The target is TraM, a transcriptional repressor from Agrobacterium fabrum. Its site is a largely helical surface, mixing hydrophobic and charged side chains, together with a loop near the C-terminus.

Target sequence: MESEDATLTKKVELRPLVGLTRGLHPADLEKLTIDAIRAHRRLVEKADELFQALPESYKSGKEVGGPQHLCYIEASIEMHAQMSAVSTLISILGYIPNATVN

Starting antibody Fv: VH: QVQLQQSGPRLVRPSQTLSLTCAISGDSNKSQFISYSWIRQSPSRGLEWLGRTYMYYRWQNDYAVSVKSRITVNPDTSRNQFTLQLNSVTPEDTALYYCARVRGPDWLFSKGFDYWGQGTLVTVSS VL: QSALTQPASVSGSPGQSITISCTGTSSDVGQYMLVSWYQQHPDKAPKVLLYEDDKRASGVSSRFSGSKSGNTASLTISGLQAEDQADYHCSSLGEDGTWVFGGGTKLTVL

Computed backbone of the complex, before any changes:
């Protein structure tokens, strides 16, 4: 119990999710994971759109800062954080679930 | 408009290093939403992905297990290009080599290889 | 010996519909793993037809459609035309960051 959970948490990015999902039925854990995958897809689209809307000087790294650039960075942070959650949930679930949706 | 222009030798001797270059125009190789790959094609194996390079927080690479010990993909941001080096080639490495672009930051979101170079046929023989 | 299995060849007559399958493991062709499809005419580089299982790339005819069920993805070409004669490839990106391609399918239009 304790040693298996500790071993699993050494392999995962968001270790608190191991405790939060402890004891869930597989179907409930699957639903959480599928929903997280769908949320990640939306966040990728948002961040990509914000990157494409940046002036060329920001895309190349010649300029930084300001409200538009920060908006992109915030979306990028959300996207990467969500990917860490998805990766962790897949590790806890033990397999990659079939998501029916795009 | 994005274009990928390949260059490099067409004949390589066994045990030597195959080296190819892909020059990128109309695009930047510094986006976390874009990655560049080398793919080869032969009658016996079809299309075979070899490896990629991408800019996450630093340049990183992923390589196919079959070539991992022999392959290096190097970015050159100052010239907006990237190179393939495949060491210790054998006749089994004879193939049509492509560079190609993918849009999407990870395995959950990918729009496939949307731009391809023209292809470089490389023959490995003595 | 591709990780994704496609039939070596398929054929059809003008006006018919044909389907090309691409079968792998659940991690390669599962409902959340994105499959893309490529058309390749002789002496040309592959051209992306579909991505994200069923989304058409820009300029691709609506005669091309995609679907996925279990660990099998399918490309369907309706209203078959002579210019559809080509090689067709499927691909998927694994969670380990590696791409795999199917072995390819030669479509002959009779």
């Amino acid at each position: 119990m304790e040693s298996e959970d500790a071993t699993l948490t050494k392999k995962v990015e968001l270790r608190p999710l191991v405790g939060l999902t402890r004891g869930l039925h597989p179907a409930d854990l699957e639903k959480l994971t599928i929903d997280a995958i769908r949320a990640h897809r939306r966040l990728v689209e948002k961040a990509d759109e914000l990157f494409q809307a940046l002036p060329e000087s920001y895309k190349s790294g010649k300029e930084v800062g300001g409200p538009q650039h920060l908006c992109y960075i915030e979306a990028s942070i959300e996207m990467h954080a969500q990917m860490s959650a998805v990766s962790t949930l897949i590790s806890i679930l033990g397999y990659i679930p079939n998501a029916t949706v795009n | 408009q994005v274009q990928l222009q390949q260059s490099g030798p067409r004949l390589v001797r066994p045990s030597q290093t195959l080296s190819l270059t892909c020059a990128i125009s109309g695009d930047s190789n510094k986006s976390q939403f874009i990655s560049y790959s080398w793919i080869r094609q032969s009658p016996s194996r079809g299309l075979e992905w070899l490896g990629r390079t991408y800019m996450y927080y630093r340049w990183q690479n992923d390589y196919a297990v079959s070539v991992k010990s022999r392959i290096t993909v190097n970015p050159d941001t100052s010239r907006n290009q990237f190179t393939l080096q495949l060491n210790s080639v054998t006749p089994e490495d004879t193939a049509l080599y492509y560079c190609a672009r993918v849009r999407g930051p990870d395995w959950l979101f990918s729009k496939g290889f949307d731009y391809w170079g023209q292809g470089t046929l490389v023959t490995v023989s003595s | 010996q591709s990780a994704l299995t496609q039939p070596a060849s398929v054929s059809g007559s003008p006006g018919q519909s044909i389907t090309i399958s691409c079968t792998g493991t659940s991690s390669d062709v599962g409902q959340y793993m994105l499959v893309s499809w490529y058309q390749q005419h002789p002496d040309k580089a592959p051209k992306v037809l579909l991505y994200e299982d069923d989304k058409r790339a820009s300029g691709v005819s609506s005669r091309f459609s995609g679907s996925k069920s279990g660990n099998t993805a399918s490309l369907t070409i309706s209203g078959l035309q002579a210019e559809d004669q080509a090689d067709y490839h499927c691909s998927s990106l694994g969670e380990d960051g590696t791409w795999v391609f199917g072995g390819g399918t030669k479509l002959t239009v009779l």

The structures and binding effects described here are all computed, and only experiments could confirm them. Binder residues carry H: for the heavy chain or L: for the light chain, while target residues have no prefix, so H40 is a target histidine. Numbering is sequential along each chain. The baseline is the best design so far, initially the starting Fv.

What happens with H:Y56K + H:D106H? The pair is predicted to be deleterious. In the baseline, H:Y56 in CDR-H2 lies against H80, while H:D106 in CDR-H3 hydrogen-bonds to H40 and touches M83. Replacing aspartate with histidine may disturb that bond, but the new complex has no reliable pose, and neither edit can be singled out.

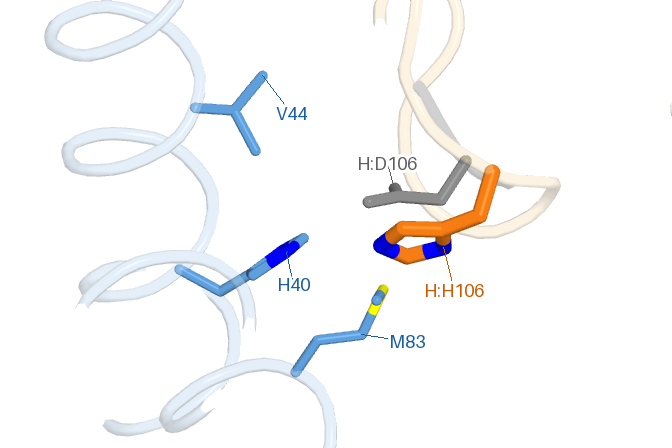
H:D106H near H40, V44 and M83, with the old side chain in gray, the new one in orange and target residues in blue. Dashes in these pictures mark polar contacts in a single prediction; a bond that most other predictions lack is treated as absent in the text.

How does H:S31L + H:F33M + H:D106V fare? It scores below the baseline. In CDR-H1, H:S31 originally touches F51, and the ring of H:F33 sits among A47, D48, F51, Y72 and M79. Methionine lacks that flat ring, and valine cannot reproduce the aspartate's hydrogen bond to H40. Either loss could matter, though the new placement is uncertain.

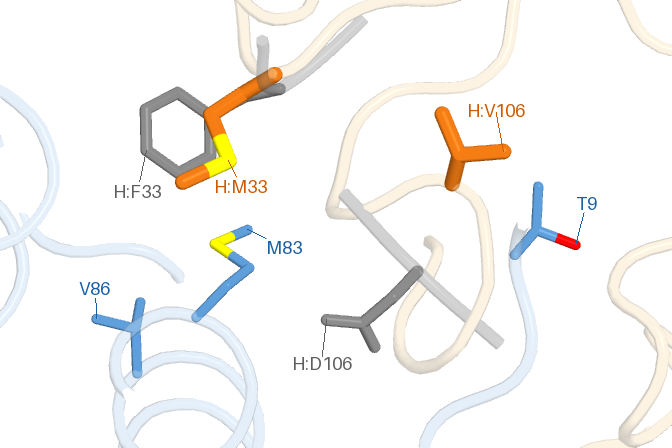
H:F33M + H:D106V with T9, M83 and V86, the old binder laid onto the new pose.

What does H:F33L + L:D54Q do? Its predicted effect is deleterious. Leucine keeps H:33 hydrophobic but offers less surface than phenylalanine. L:D54 in CDR-L2 has no steady target contact to lose, which casts suspicion on the heavy-chain edit, although no dependable pose emerges to support this.

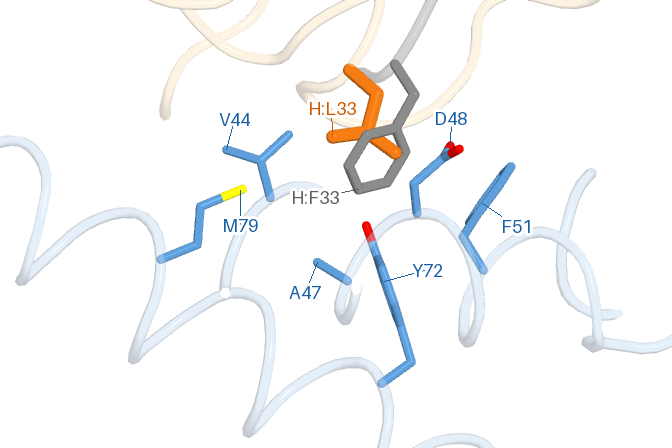
H:F33L among V44, A47, D48, F51, Y72 and M79.

Where does H:Q32P + H:Y56E land? It scores slightly above the baseline, and both edits are carried forward. H:Q32 in CDR-H1 gives up hydrogen bonds to Y72, S76 and H80, and the proline rests against F51. H:E56 only grazes H80, where the tyrosine packed. The binder shifts, losing the H:S31 contact with F51 and a backbone hydrogen bond between L:Y32 and R41. Proline often pairs well with aromatic rings, which may offset these losses, but its contribution is not isolated.

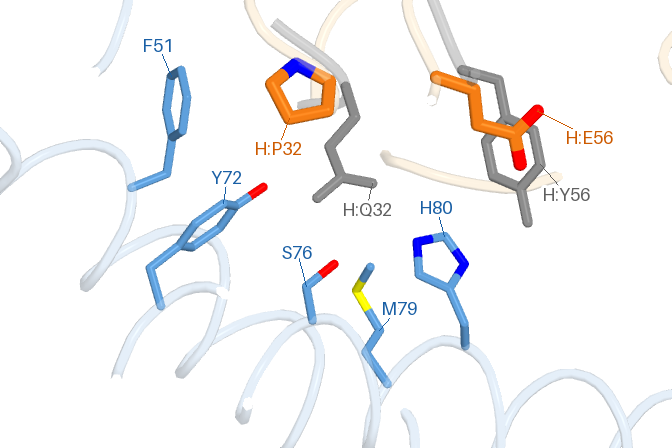
H:Q32P + H:Y56E beside F51, Y72, S76, M79 and H80.

What follows from H:F33N + L:K55G? This design is predicted to be strongly deleterious, and its pose is unresolved. Removing L:K55 in CDR-L2 takes a positive charge away from R41, which should ease repulsion. However, glycine may loosen the loop, and a small, polar asparagine seems a poor replacement for the ring against F51, Y72 and M79.

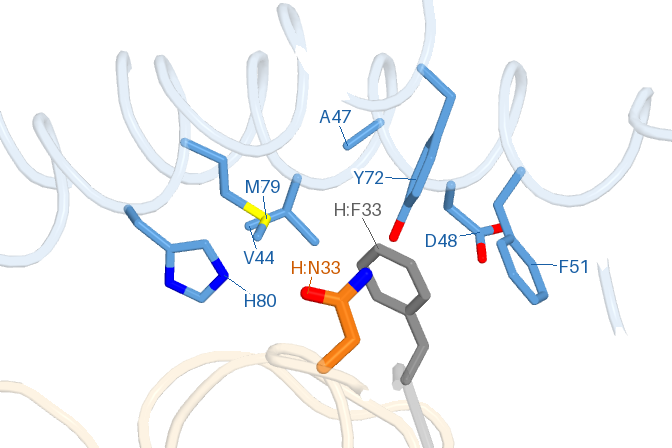
H:F33N with surrounding residues including A47, D48, F51, Y72 and M79.

How does H:L108V + L:D54S compare? It is predicted to be neutral, so the baseline stays. H:L108 in CDR-H3 reaches M83 and V86, whereas the shorter valine reaches only M83. Both residues at L:54 just brush T100. As the pose shifts, H:S31 gains F51 and H:F109 gains I96, while H:F33 loses Y72 and H:W107 loses I90, so the changes may cancel.

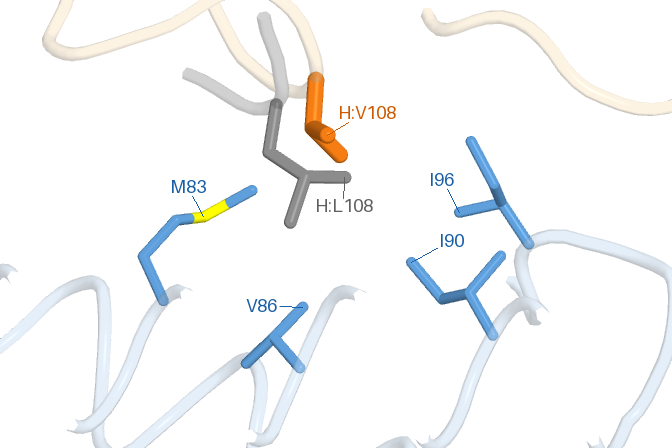
H:L108V near M83, V86, I90 and I96.

What about H:F33V + H:R103L + H:F109H? It scores far below the baseline. The edits shrink the side chain at H:33, remove the salt bridge from H:R103 in CDR-H3 to D48, and put a more polar ring where H:F109 leans on R41. With these interactions altered together and no trustworthy pose, the cost cannot be divided among them.

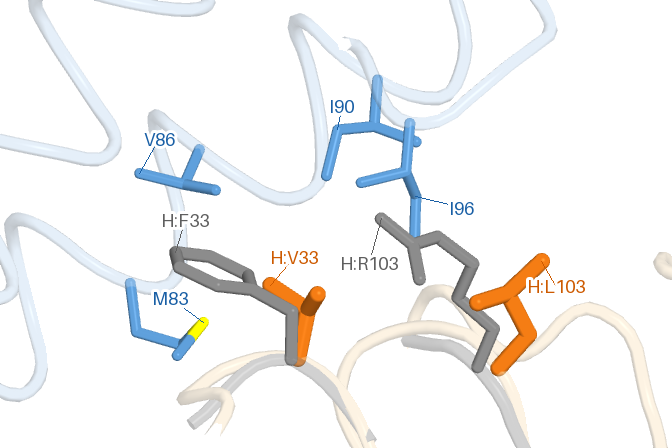
H:F33V + H:R103L with M83, V86, I90 and I96, the old binder superimposed on the new pose.

What is the effect of H:R103K + L:D54S? It is predicted to be deleterious. L:D54S alters only a glancing contact with T100 and has already appeared in a neutral design, so H:R103K is the likelier cause. Lysine keeps the charge, but pairing with D48 may need arginine's reach and forked guanidinium group. The new pose is too uncertain to check this.

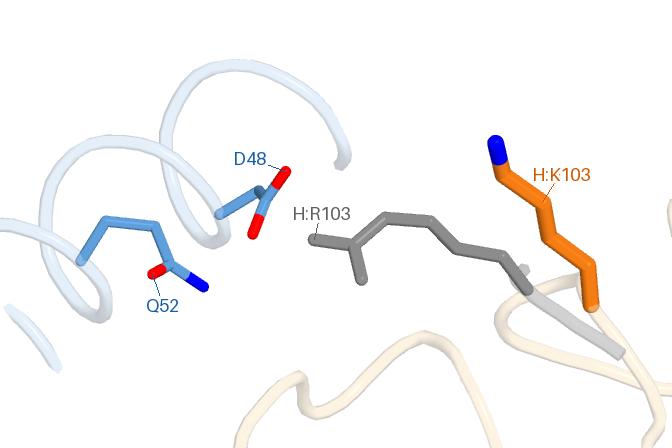
H:R103K beside D48 and Q52.

How does H:F33Y + H:D106F + H:F109D turn out? The combination falls far below the baseline. It adds a hydroxyl to the closely surrounded H:F33 ring, replaces the hydrogen-bond partner of H40 with a bulky hydrophobe, and puts a short acid where a ring met R41. Aspartate could in principle pair with that arginine, but no credible arrangement is found.

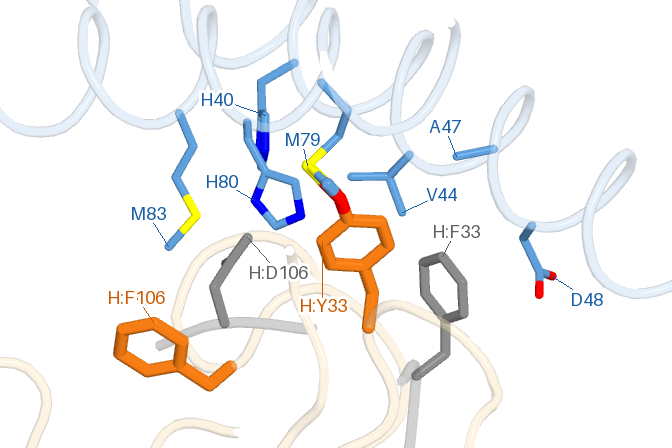
H:F33Y + H:D106F amid residues including H40, V44, D48, M79 and M83.

What comes of H:P105Q + H:D106Y? The predicted result is deleterious, with the binder's position left unsettled. H:P105 packs against V44 and M79 and probably stiffens CDR-H3, while its neighbour bonds to H40. Every design that replaces H:D106 scores lower, which suggests the aspartate matters, although it is never edited alone.

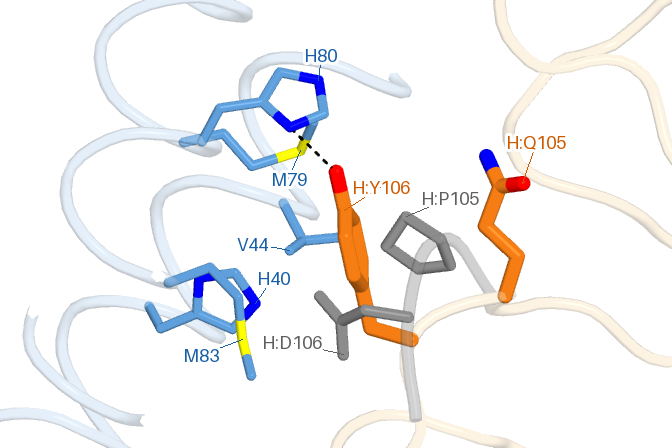
H:P105Q + H:D106Y near H40, V44, M79, H80 and M83.

Where does H:F33V + H:P105Y + L:K55Q stand? It scores about level with the baseline and is not kept. Valine retains only D48 of the phenylalanine's partners. H:Y105 leaves V44 but lies against M79 and H80 and hydrogen-bonds to the latter, while L:Q55 removes the positive charge near R41. In the shifted pose, H:S31 bonds to Q52 and L:Q31 to the G94 backbone, though H:W107 loses I90. Losing the H:F33 ring can thus be tolerated, perhaps because another ring covers part of its patch.

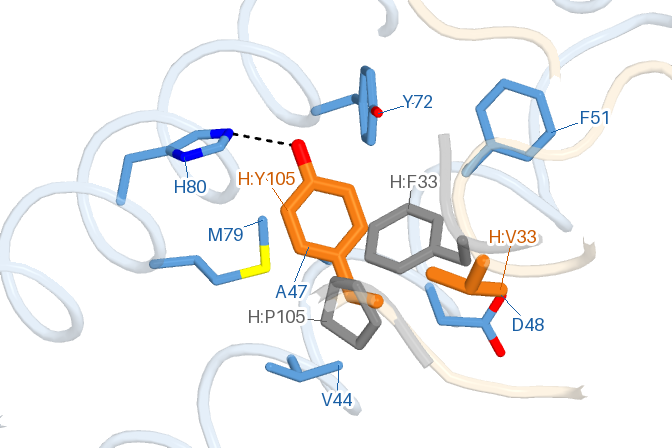
H:F33V + H:P105Y with residues including V44, D48, F51, M79 and H80.

What does H:M55F + L:E95R bring? It is predicted to be beneficial and becomes the baseline. L:E95 in CDR-L3 hardly reaches S87 and S91, whereas arginine hydrogen-bonds to both. H:55 in CDR-H2 goes from no steady contact to a faint one with K59. A long hydrogen-bond donor reaching the serine hydroxyls is the more apparent explanation, but the edits are not tested separately.

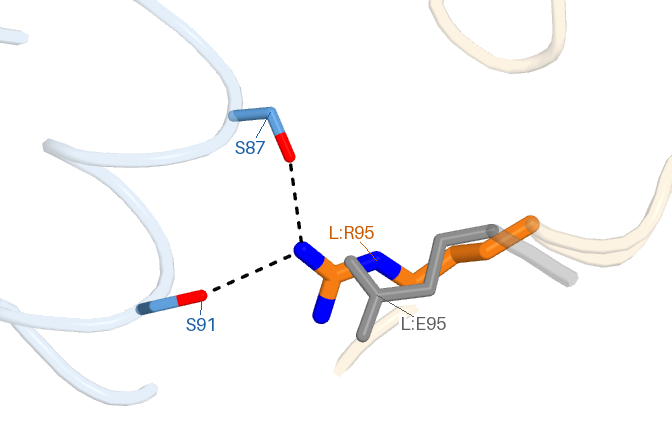
L:E95R beside S87 and S91.

How does H:Y57V + H:L108A perform? It scores below the new baseline. H:L108 now spans M83, V86 and I90, and alanine keeps only M83. Neither residue at H:57 in CDR-H2 steadily touches the target. The light chain also exchanges several contacts, losing the salt bridge from L:E52 to R41. Reduced cover of the hydrophobic patch is a plausible cause.

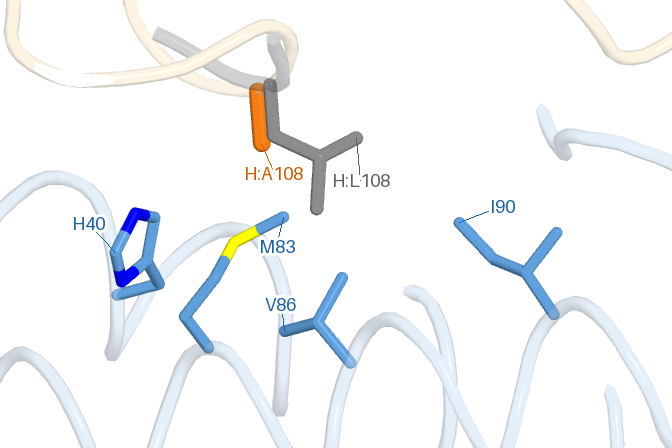
H:L108A near H40, M83, V86 and I90.

What happens with H:W107I + H:F109R? These CDR-H3 edits are predicted to be neutral together and are left behind. Tryptophan packs against M83 and I96, which isoleucine merely skims. Arginine keeps the phenylalanine's contacts with R41 and V44 and forms a salt bridge with E45, but brings its charge close to R41. New contacts from H:D106 and H:L108 may help balance the exchange.

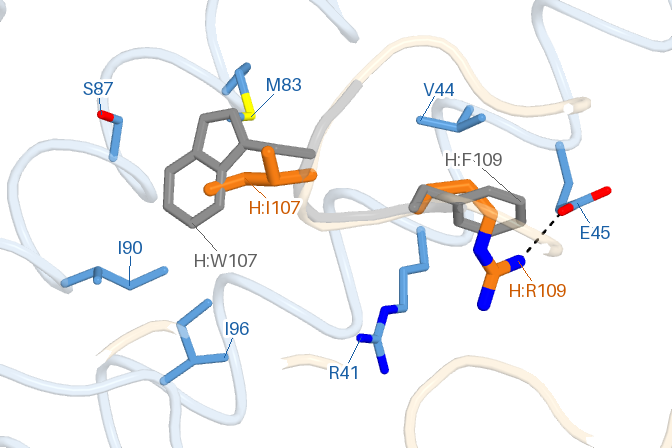
H:W107I + H:F109R with residues including R41, V44, E45, M83 and I96.

What about L:Q31D + L:K55Q? The design scores about the same as the baseline, which stands. L:Q31 in CDR-L1 loses its light touch on G94, Y95 and I96, and L:Q55 makes no steady contact. H:L108 and H:F109 trade some packing partners for others. Removing the like charge beside R41 brings no evident net gain in this pairing.

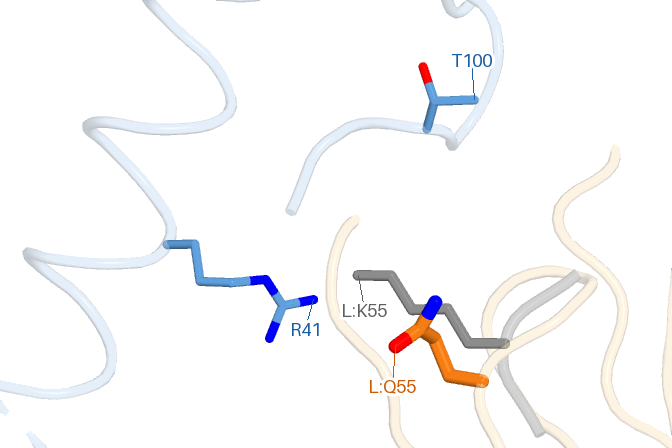
L:K55Q beside R41 and T100.

How does L:D53N + L:D54S fare? The prediction is neutral, and neither edit is retained. In CDR-L2, L:53 goes from no steady contact to grazing N98, while L:54 swaps its hydrogen bond and packing with T100 for a bond to N102. CDR-H3 contacts rearrange too. One polar contact with the target's tail may be about as useful as another.

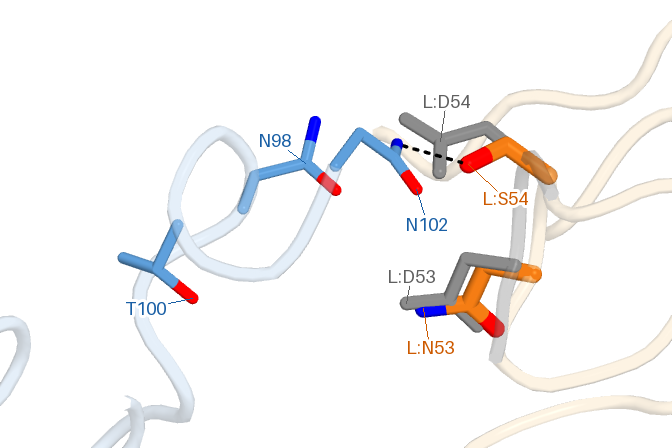
L:D53N + L:D54S near N98, T100 and N102.

What results from H:L108I + H:F109I + L:Q31K? It scores above the baseline, and all three edits are carried forward. H:I108 keeps M83 and I90 but loses V86. H:I109 keeps R41 and V44 and exchanges E45 for H40. L:K31, like the glutamine, only brushes G94, Y95 and I96. The branched isoleucines may fit the helical surface more snugly, but the contacts do not clearly explain the gain.

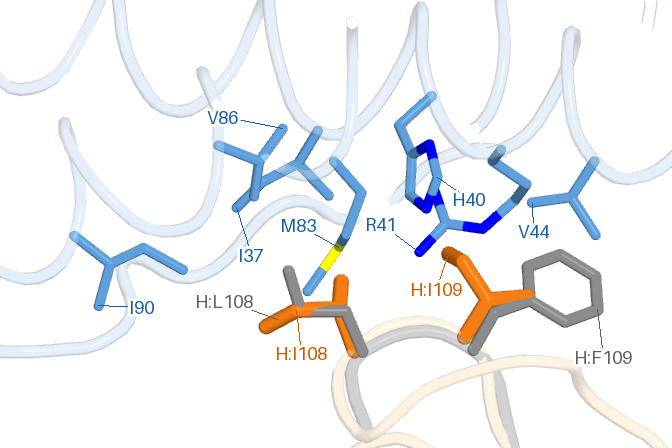
H:L108I + H:F109I among I37, H40, R41, V44, M83, V86 and I90.

What does H:S28K + H:Y57G do? It is predicted to be neutral, leaving the baseline unchanged. Neither original residue steadily contacts the target. The lysine in CDR-H1 just reaches the target's E56, and the glycine stays clear. Both positions appear peripheral, and contacts gained elsewhere, including a hydrogen bond from H:E56 to H80, yield no clear advantage.

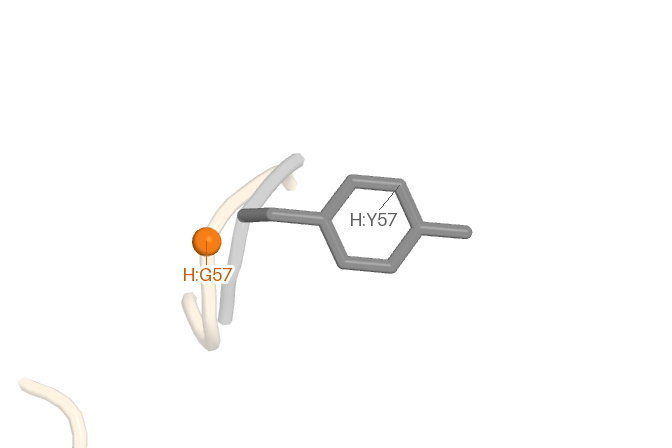
H:Y57G, with no target residue close enough to be drawn.

Where does H:S31F + L:K55F land? It scores roughly level with the baseline and is not adopted. H:S31 sits against F51, which the larger phenylalanine scarcely touches. L:F55 replaces the like charge near R41 with packing against R41 and T100. Meanwhile H:K30 exchanges its bond to the S60 backbone for contacts with Q52 and K59. Gains and losses may offset each other.

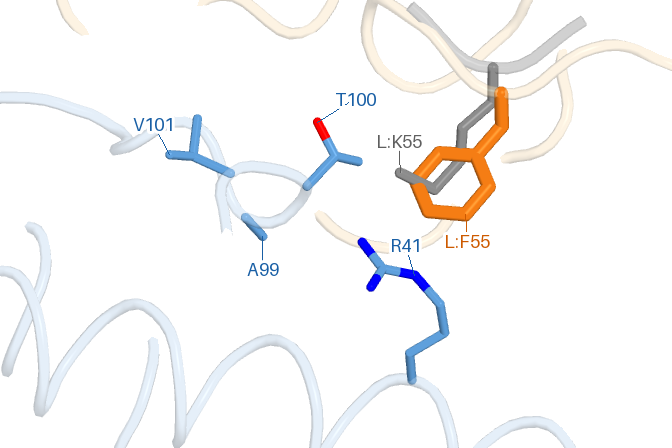
L:K55F beside R41, A99, T100 and V101.

The best design overall carries H:Q32P + H:M55F + H:Y56E + H:L108I + H:F109I + L:Q31K + L:E95R. It scores far above the start, and its interface is predicted with moderate confidence.

Final sequence: VH: QVQLQQSGPRLVRPSQTLSLTCAISGDSNKSPFISYSWIRQSPSRGLEWLGRTYFEYRWQNDYAVSVKSRITVNPDTSRNQFTLQLNSVTPEDTALYYCARVRGPDWIISKGFDYWGQGTLVTVSS VL: QSALTQPASVSGSPGQSITISCTGTSSDVGKYMLVSWYQQHPDKAPKVLLYEDDKRASGVSSRFSGSKSGNTASLTISGLQAEDQADYHCSSLGRDGTWVFGGGTKLTVL

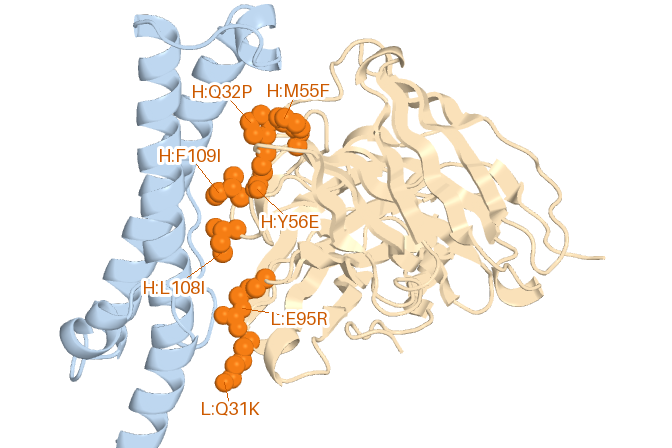
The whole final complex, with the target in pale blue, the binder in pale orange and side chains that differ from the start as orange spheres.

Against TraM, the predictions favor two hydrophobic contact areas. In CDR-H1, H:F33 covers A47, D48, F51, Y72 and M79, with H:S31 and H:P32 also against F51. In CDR-H3, H:P105 meets V44, H:W107 and H:I108 cover M83 and I90, and H:I109 lies along H40, R41 and V44. Branched aliphatic side chains appear to suit H:108, and H:109 need not be aromatic. L:Y32 and L:L34 extend the packing onto the loop from G94 to I96.

Around these areas, the favored polar partners are arginine at H:103 for D48, aspartate at H:106 for H40, glutamate at L:52 for R41, and arginine at L:95 for S91. Positions L:53 to L:55 look more permissive, and no design that removes the positive charge at L:55 scores above its baseline.

Because every design combines edits, advice on single positions remains an inference. With that limit, the predictions argue against replacing H:D106, exchanging H:R103 even for lysine, trimming H:108 to alanine, or giving up H:F33 without compensating contacts nearby.